# A minibinder against phosphopantetheine adenylyltransferase

The target is bacterial phosphopantetheine adenylyltransferase.

Target sequence: MKKAIYPGTFDPITYGHIDVIERSAALVDELIVGVLINSSKSPMFTTEERVDMIKSVVGHIPNVRVMSFEGLQAEFAKQEGAFLIHGLRAVTDFEYELQIAQASRAICPDVDTVFITASLEYAYLSSSIVRETARYNGDISKFVPDHIGKLVKDKINNIK

Starting binder sequence: SSIFKVIVLDEVNGKKYMTVFIFKDGILTIEVYEDGKLVKSSVADASNLNEKKIDKIVDKAVKIYSKLYKRAGLDIDFFRYYLKIFLRIVQN

The predicted pose of the binder on its target:
């Protein structure tokens, strides 16, 4: 039984996320990309939009499913009989990753956790960098697939 | 009974490398694979971690894996940083 969940907000999905998804899918029988419904921040895209965008870029991978979830990622993993995959970037978010891993152990000690590093080329890449770069009319073509980039630019330019 | 695992994937000159850090029941296992074949492994006592013990484990592991990493064209400084982060995550 090698079922895993890669949880996140994916607002939007980036090449860094796609890299982790592809690497993780190669290591497991089934990978669930878990889109968190209740973020503590105001997302640029709705949950449905984020799910659709992820499917558009990883839907060709036969053992990958995309699902949304509410609540604690450790509880979701327990319900699915899966272990958690966390992406680990080399230069950022070390304290945050420590806190998440410690919280997951406290909540569900039976849920295994695996960390997968992003390629060095994507070590700095986050959804926040994509959104910020796009807000200043920067080139995001190296950060996200072209159709995702267009959706980001359209959202910023058509802000209501 | 929880297992923590970090997997570092690299490709250098068409060869695929996987460095795996595994923590279970106070034992650190390190494995390096070249094109899917295990080429080096080691174990260390990682029970009752503190910052001094973490630094000692990391320094020893760097010495064990430096020659392999240099020959393969892999970055030993990233090995050191990822292993240190890994041990801090499993601390406590």
């Amino acid at each position: 039984m090698k079922k895993a969940i890669y949880p996140g907000t994916f607002d939007p999905i980036t090449y860094g996320h796609i890299d982790v998804i592809e690497r993780s899918a190669a290591l497991v029988d089934e990978l669930i990309v878990g889109v968190l419904i209740n973020s503590s921040k105001s997302p640029m895209f709705t949950t449905e939009e984020r799910v659709d965008m992820i499917k558009s870029v990883v839907g060709h991978i036969p053992n990958v499913r995309v699902m949304s979830f509410e609540g604690l990622q450790a509880e979701f993993a327990k319900q699915e009989g899966a272990f958690l995959i966390h992406g680990l970037r080399a230069v950022t978010d070390f304290e945050y990753e420590l806190q998440i891993a410690q919280a997951s152990r406290a909540i569900c000690p039976d849920v295994d956790t695996v960390f997968i590093t992003a390629s060095l080329e994507y070590a700095y890449l986050s959804s926040s960098i994509v959104r910020e770069t796009a807000r200043y009319n920067g080139d995001i073509s190296k950060f996200v697939p072209d159709h995702i980039g267009k959706l980001v630019k359209d959202k910023i330019n058509n802000i209501k | 009974s929880s297992i923590f695992k970090v997997i570092v994937l690299d490709e250098v000159n068409g060869k695929k490398y996987m460095t795996v850090f595994i923590f279970k029941d106070g034992i650190l296992t390190i494995e390096v694979y070249e094109d899917g074949k295990l080429v080096k492994s080691s174990v260390a006592d990682a029970s009752n971690l503190n910052e001094k013990k973490i630094d000692k484990i990391v320094d020893k592991a760097v010495k064990i894996y430096s020659k392999l990493y240099k020959r393969a064209g892999l970055d030993i400084d990233f090995f050191r940083y990822y292993l240190k982060i890994f041990l801090r995550i499993v601390q406590n």

All structures here are predicted, and every verdict on binding is computed from them rather than measured.

## The binder's first strand and second helix

The first mutant combines S2L, in the binder's opening loop, with Y82N, in its second helix. S2 hydrogen-bonds to the backbone of target P109, and Y82 rests against target L88 and T117. The pair is predicted to leave the binder less able to bind, so the starting design remains the running best. The mutant cannot be placed reliably on the target, and either lost interaction could be responsible.

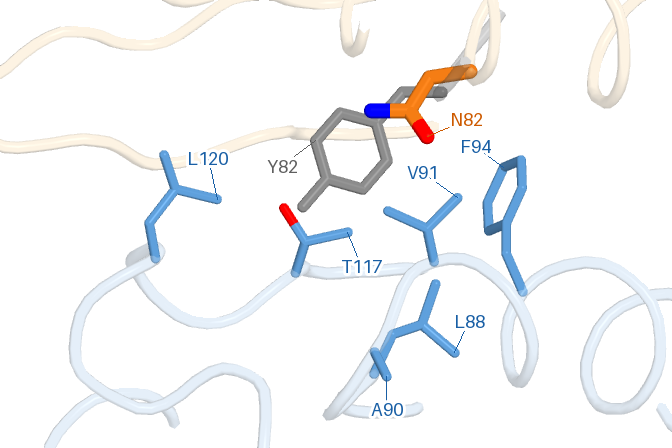
Y82N near target L88, A90 and T117, with the old side chain gray, the new one orange and target residues blue. The close-ups each come from a single predicted structure, whose polar contacts are dashed; the text counts only contacts that most of the models share.

S2I alters the same serine, alongside I3T in the first strand, where I3 touches target D112 and bonds to it through the binder's backbone. The change is modelled as about neutral for binding and is set aside. I2 lies against target R105 and P109, while T3 only grazes target D112 and T113. New packing may offset the lost hydrogen bonds.

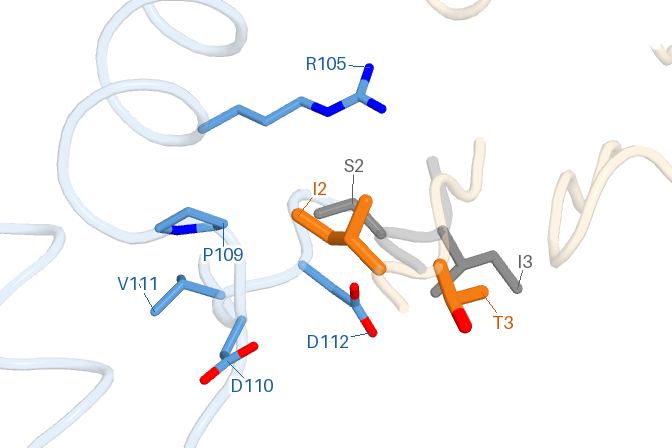
S2I and I3T beside target R105, P109 and D112.

I89Y replaces a helix residue that contacts target L98 and F115. The mutant is expected to engage the target about as strongly as the running best, which stays in place. The tyrosine keeps only the L98 contact. Binder Y81 reaches target V91, but binder F4 and K5 lose contacts with target T113, suggesting an even trade.

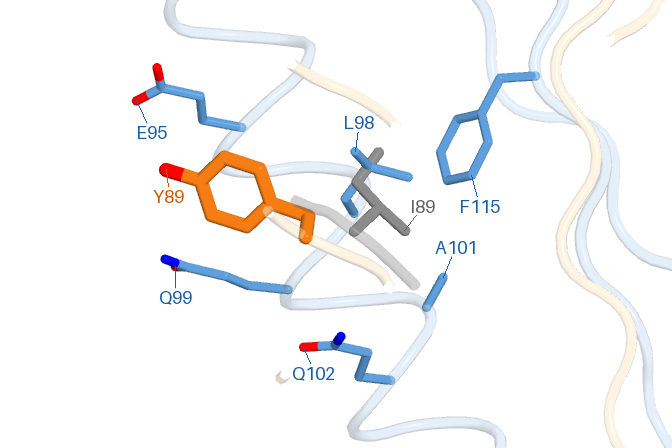
I89Y among target L98, Q102 and F115.

V8T changes a strand residue lying on target T117, and F78M a helix residue with no steady partner. In the prediction, the binder is about as able to bind as before, and neither mutation is kept. T8 merely brushes T117, and M78 finds no lasting contact.

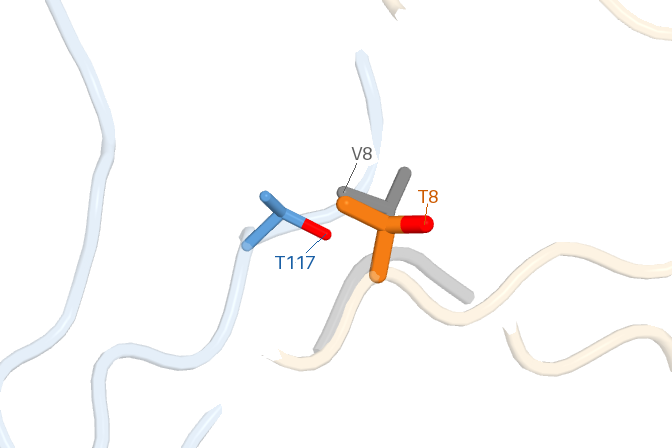
V8T beside target T117.

The next mutant joins K5W to I89L. Binder K5 touches target V114 and pairs its backbone with target T113 and F115, while binder I89 meets target L98 and F115. The change is predicted to hurt binding and is dropped. No dependable bound arrangement emerges, so the contacts cannot show which mutation is at fault.

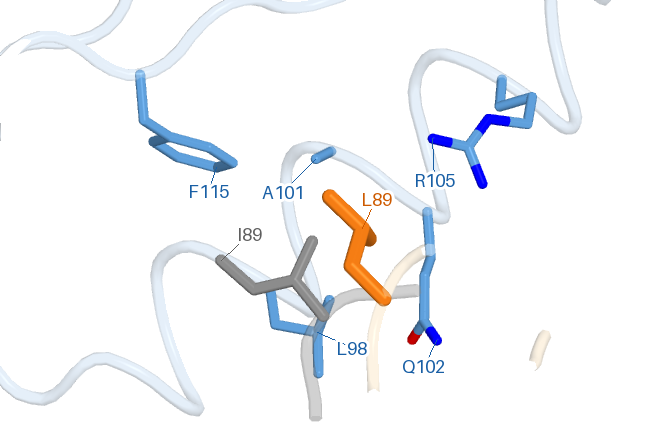
I89L among target L98, A101 and F115.

I3T returns with V6L, changing strand residues that touch target D112 and F115, respectively. This mutant is computed to engage the target more strongly than the running best and takes its place. T3 retains the backbone bond to D112 and adds one to target T113, while L6 spans target L88 and F115. In the helix, binder R88 and I89 gain target F94, though I89 leaves target L98. Fuller strand pairing and hydrophobic packing may both contribute, but neither mutation is tested alone.

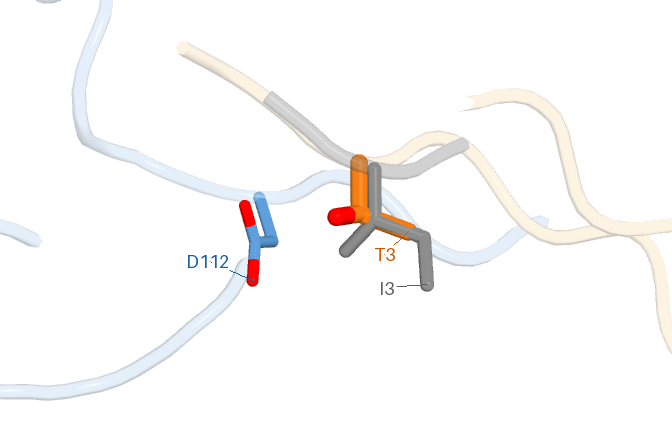
I3T beside target D112.

I85K and R88L alter two helix residues that lean on target F94. The pair is expected to leave the binder just about as able to bind, and is not carried forward. Both new side chains still touch F94, and K85 also reaches target L88. Lysine and arginine have long hydrocarbon stems, which may let them serve much like aliphatic residues against this ring.

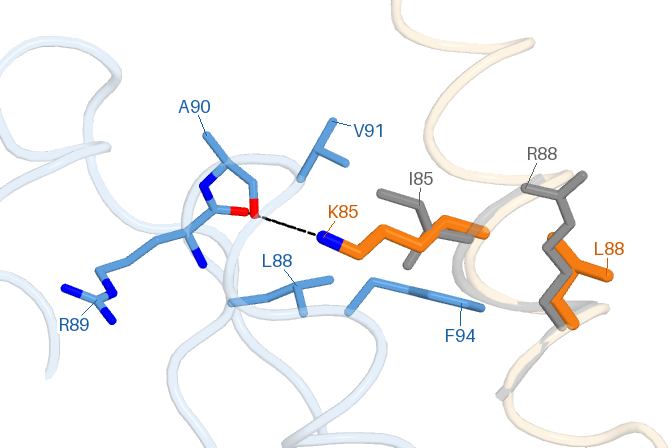
I85K and R88L near target L88 and F94.

## The strand pairing and the adjoining loop

Binder I7, here mutated by I7Q, nestles among target L27, V114 and I116 and pairs its backbone with target F115 and T117. The change is predicted to hurt binding severely and is rejected. Glutamine preserves the backbone bonds and the V114 contact but loses L27 and I116. A polar amide probably suits this hydrophobic patch poorly, and intact strand pairing does not compensate.

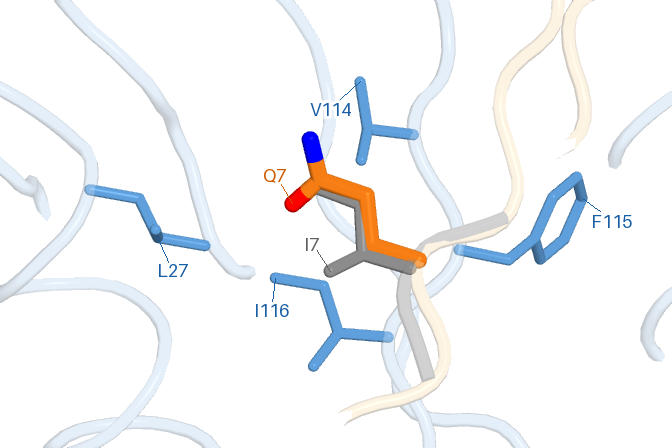
I7Q among target L27, V114 and I116.

V8N replaces the neighboring valine, which sits against target T117. The mutant is modelled as engaging the target more strongly and becomes the running best. N8 keeps that packing and adds a hydrogen bond to T117, which binder L6 now touches too. Threonine offers both a methyl and a hydroxyl group, so an amide may complement it more fully than valine can.

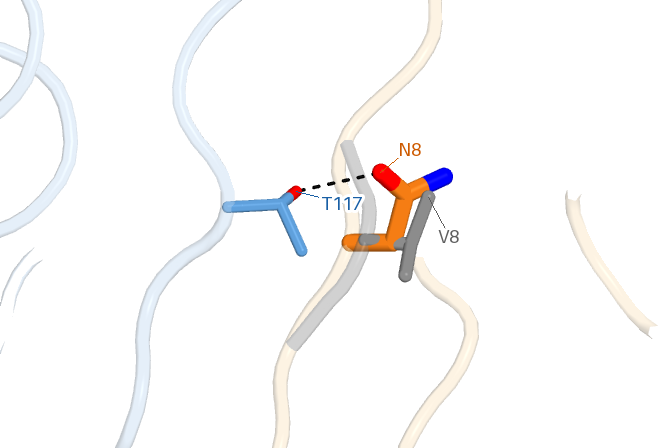
V8N beside target T117.

S2F and L6M come together. Binder S2 now hydrogen-bonds to the backbone of target P109 and V111, and L6 contacts target F115 and T117. The pair is predicted to leave the binder far less able to bind and is discarded. F2 trades the hydrogen bonds for packing against target R105 and P109, while M6 keeps its partners and adds target L88. The lost bonds may matter, but the earlier mutant carrying S2I tolerated a similar loss, so phenylalanine's bulk or methionine's flexibility could also be involved.

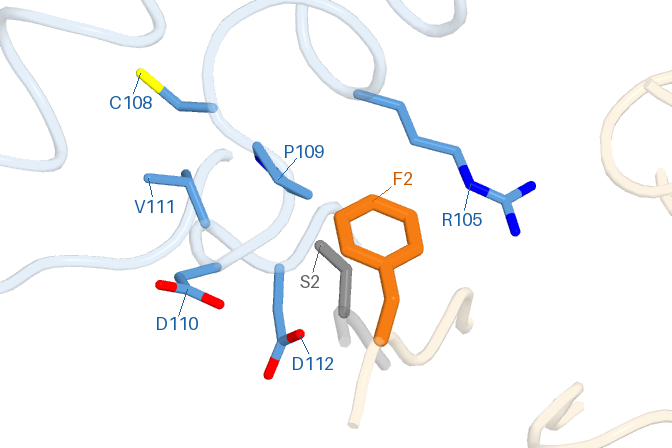
S2F near target R105, P109 and V111.

## Along and beside the paired strands

Y82Q removes a helix ring that rests on target T117. The change is computed to hurt binding greatly, so tyrosine stays. Q82 scarcely reaches T117, binder L6 loses that residue, and binder F78 loses a contact with target L120. Binder K5 also comes near the like-charged target K2. The ring seems to brace the packing around it.

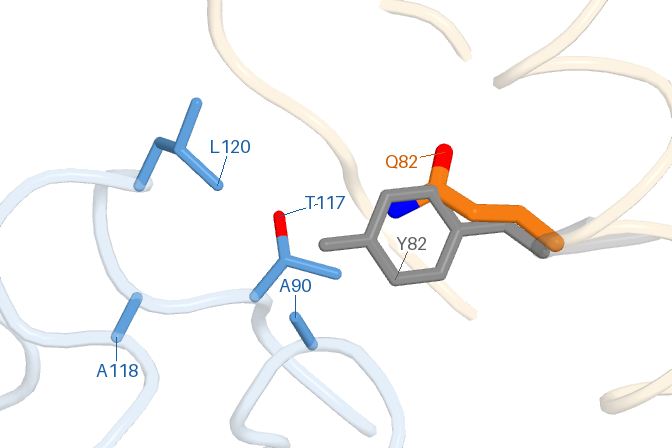
Y82Q near target A90, T117 and L120.

F23D lies in the binder's second strand, where phenylalanine only skims target R105. The mutant is expected to engage the target far less strongly than the running best and is dropped. It has no reliable placement, so contacts offer no explanation. One possibility is that replacing a hydrophobic ring with a charge disturbs the binder's own fold.

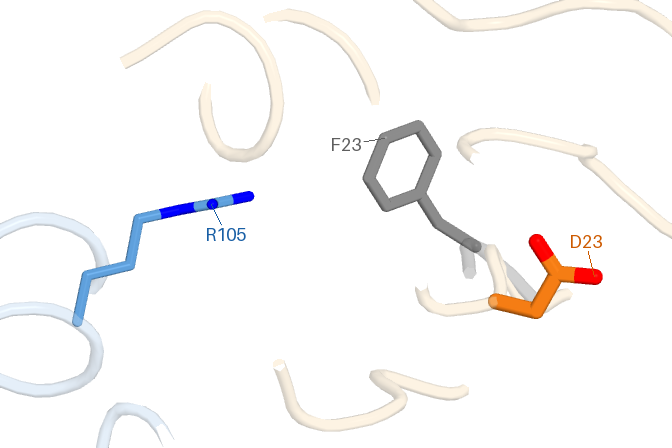
F23D laid onto the earlier design's pose, near target R105.

F78L shrinks a helix residue that touches target L120. It is predicted to leave the binder better able to bind and is carried forward. L78 has no steady target contact in this model, and binder S2 loses its backbone-to-backbone bond with target P109. The contacts do not account for the gain.

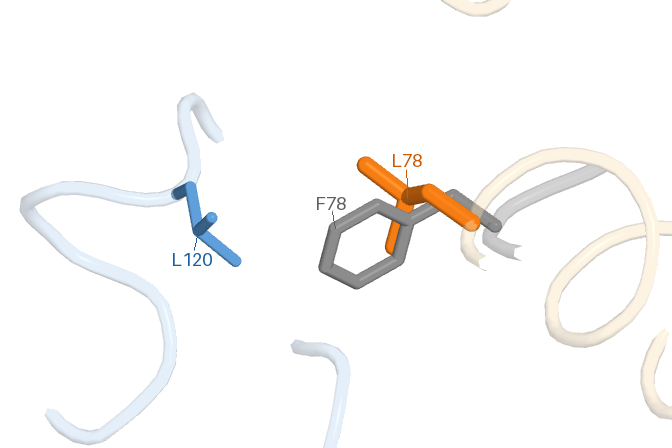
F78L beside target L120.

V90Y enlarges a residue near the end of the second helix that is barely within reach of target R105. The change hurts predicted binding and is not kept. Yet Y90 settles against R105, and the backbone of binder I89 gains a hydrogen bond to target Q102. The cost is unexplained, a reminder that extra contacts need not improve a design.

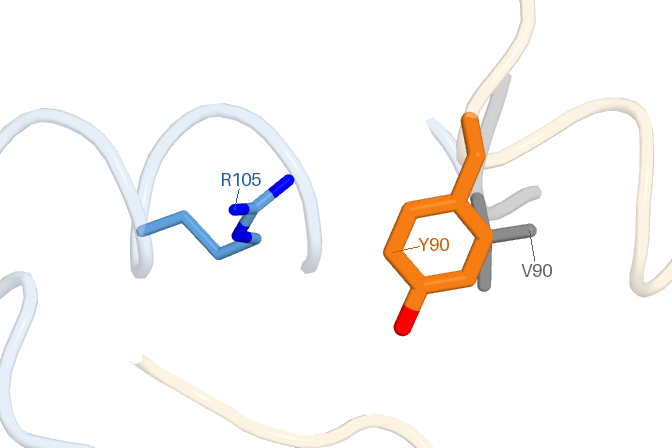
V90Y beside target R105.

N8G strips away the strand side chain that touches and hydrogen-bonds to target T117. The mutant is computed to engage the target less strongly than the running best, so asparagine remains. Glycine loses the bond and hardly meets T117. That loss, perhaps with a more flexible strand, is the likely cause.

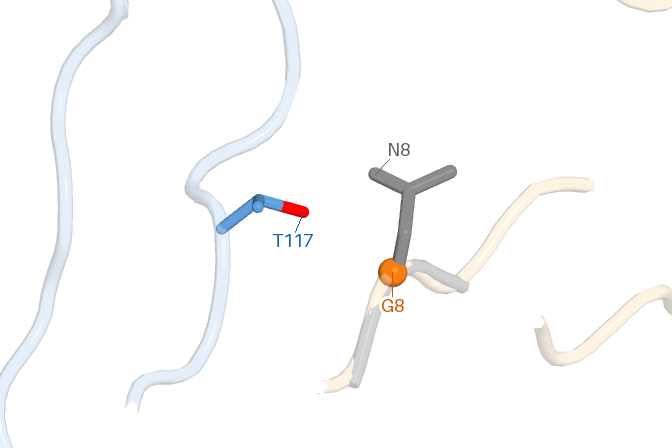
N8G beside target T117.

F4T replaces a first-strand ring lying against target R105 and T113, while L28V alters a third-strand residue without steady target contact. The pair is predicted to leave the binder better able to bind, and both join the running best. T4 hydrogen-bonds to R105 and touches target F115, and binder V90 now rests on R105. Threonine's hydroxyl and its preference for strands offer a plausible reason, although V28 could contribute through the fold.

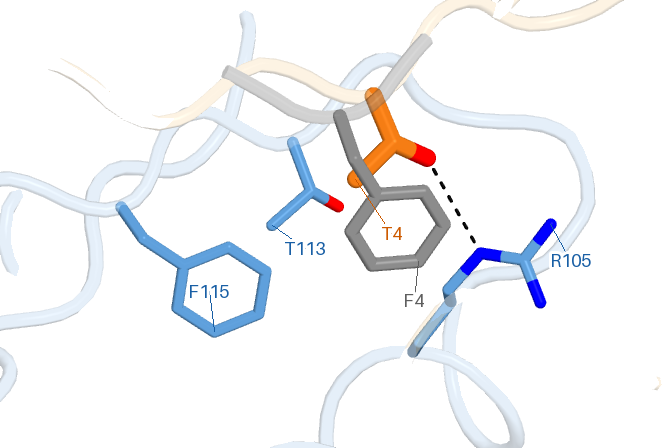
F4T among target R105, T113 and F115.

Y82F removes the hydroxyl from the helix ring that now contacts target L88, A90 and T117. The change is modelled as roughly neutral for binding, and tyrosine is retained. F82 keeps the same partners. Taken with Y82Q, this suggests that the ring matters much more than its hydroxyl.

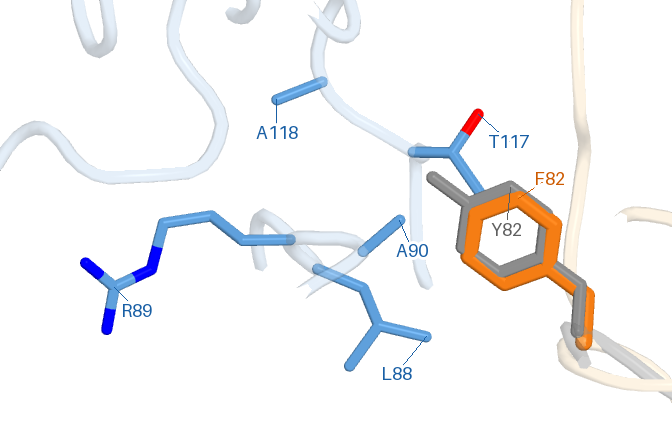
Y82F among target L88, A90 and T117.

## The interface as a whole

The best design overall carries I3T, F4T, V6L, V8N, L28V and F78L. Its interface is modelled with confidence, and its predicted binding ranks far above that of the start.

Final binder sequence: SSTTKLINLDEVNGKKYMTVFIFKDGIVTIEVYEDGKLVKSSVADASNLNEKKIDKIVDKAVKIYSKLYKRAGLDIDLFRYYLKIFLRIVQN

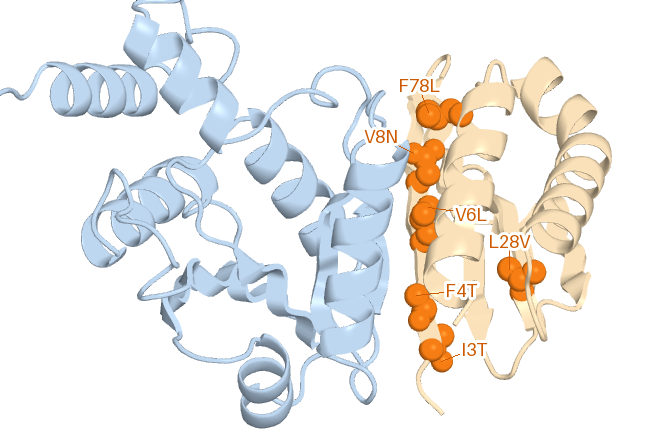
The final complex, with the target pale blue, the binder pale orange and side chains that differ from the start as orange spheres.

The predictions favor a binder strand whose positions 3, 5 and 7 pair with the backbone of target T113, F115 and T117. Along it, they favor hydrophobic side chains at 6 and 7: leucine against target L88 and F115, and isoleucine against target L27, V114 and I116. Small hydrogen-bonding residues suit positions 2, 4 and 8, with serine facing target P109, threonine facing target R105 and asparagine facing target T117. Of these three, only the asparagine is tested in isolation.

On the binder's second helix, the predictions favor an aromatic ring at 82, leucine over phenylalanine at 78, and valine over tyrosine at 90. In the final model, L78 does touch target L120. Binder Y81, K84, I85, R88 and I89 together cover target F94, L98 and A101, and R88 forms a salt bridge with target E95, though positions 85, 88 and 89 tolerate some substitution.

The changes to avoid, according to these predictions, are a polar amide at binder position 7 or 82, glycine at 8, and aspartate in place of binder F23, even though that ring hardly meets the target.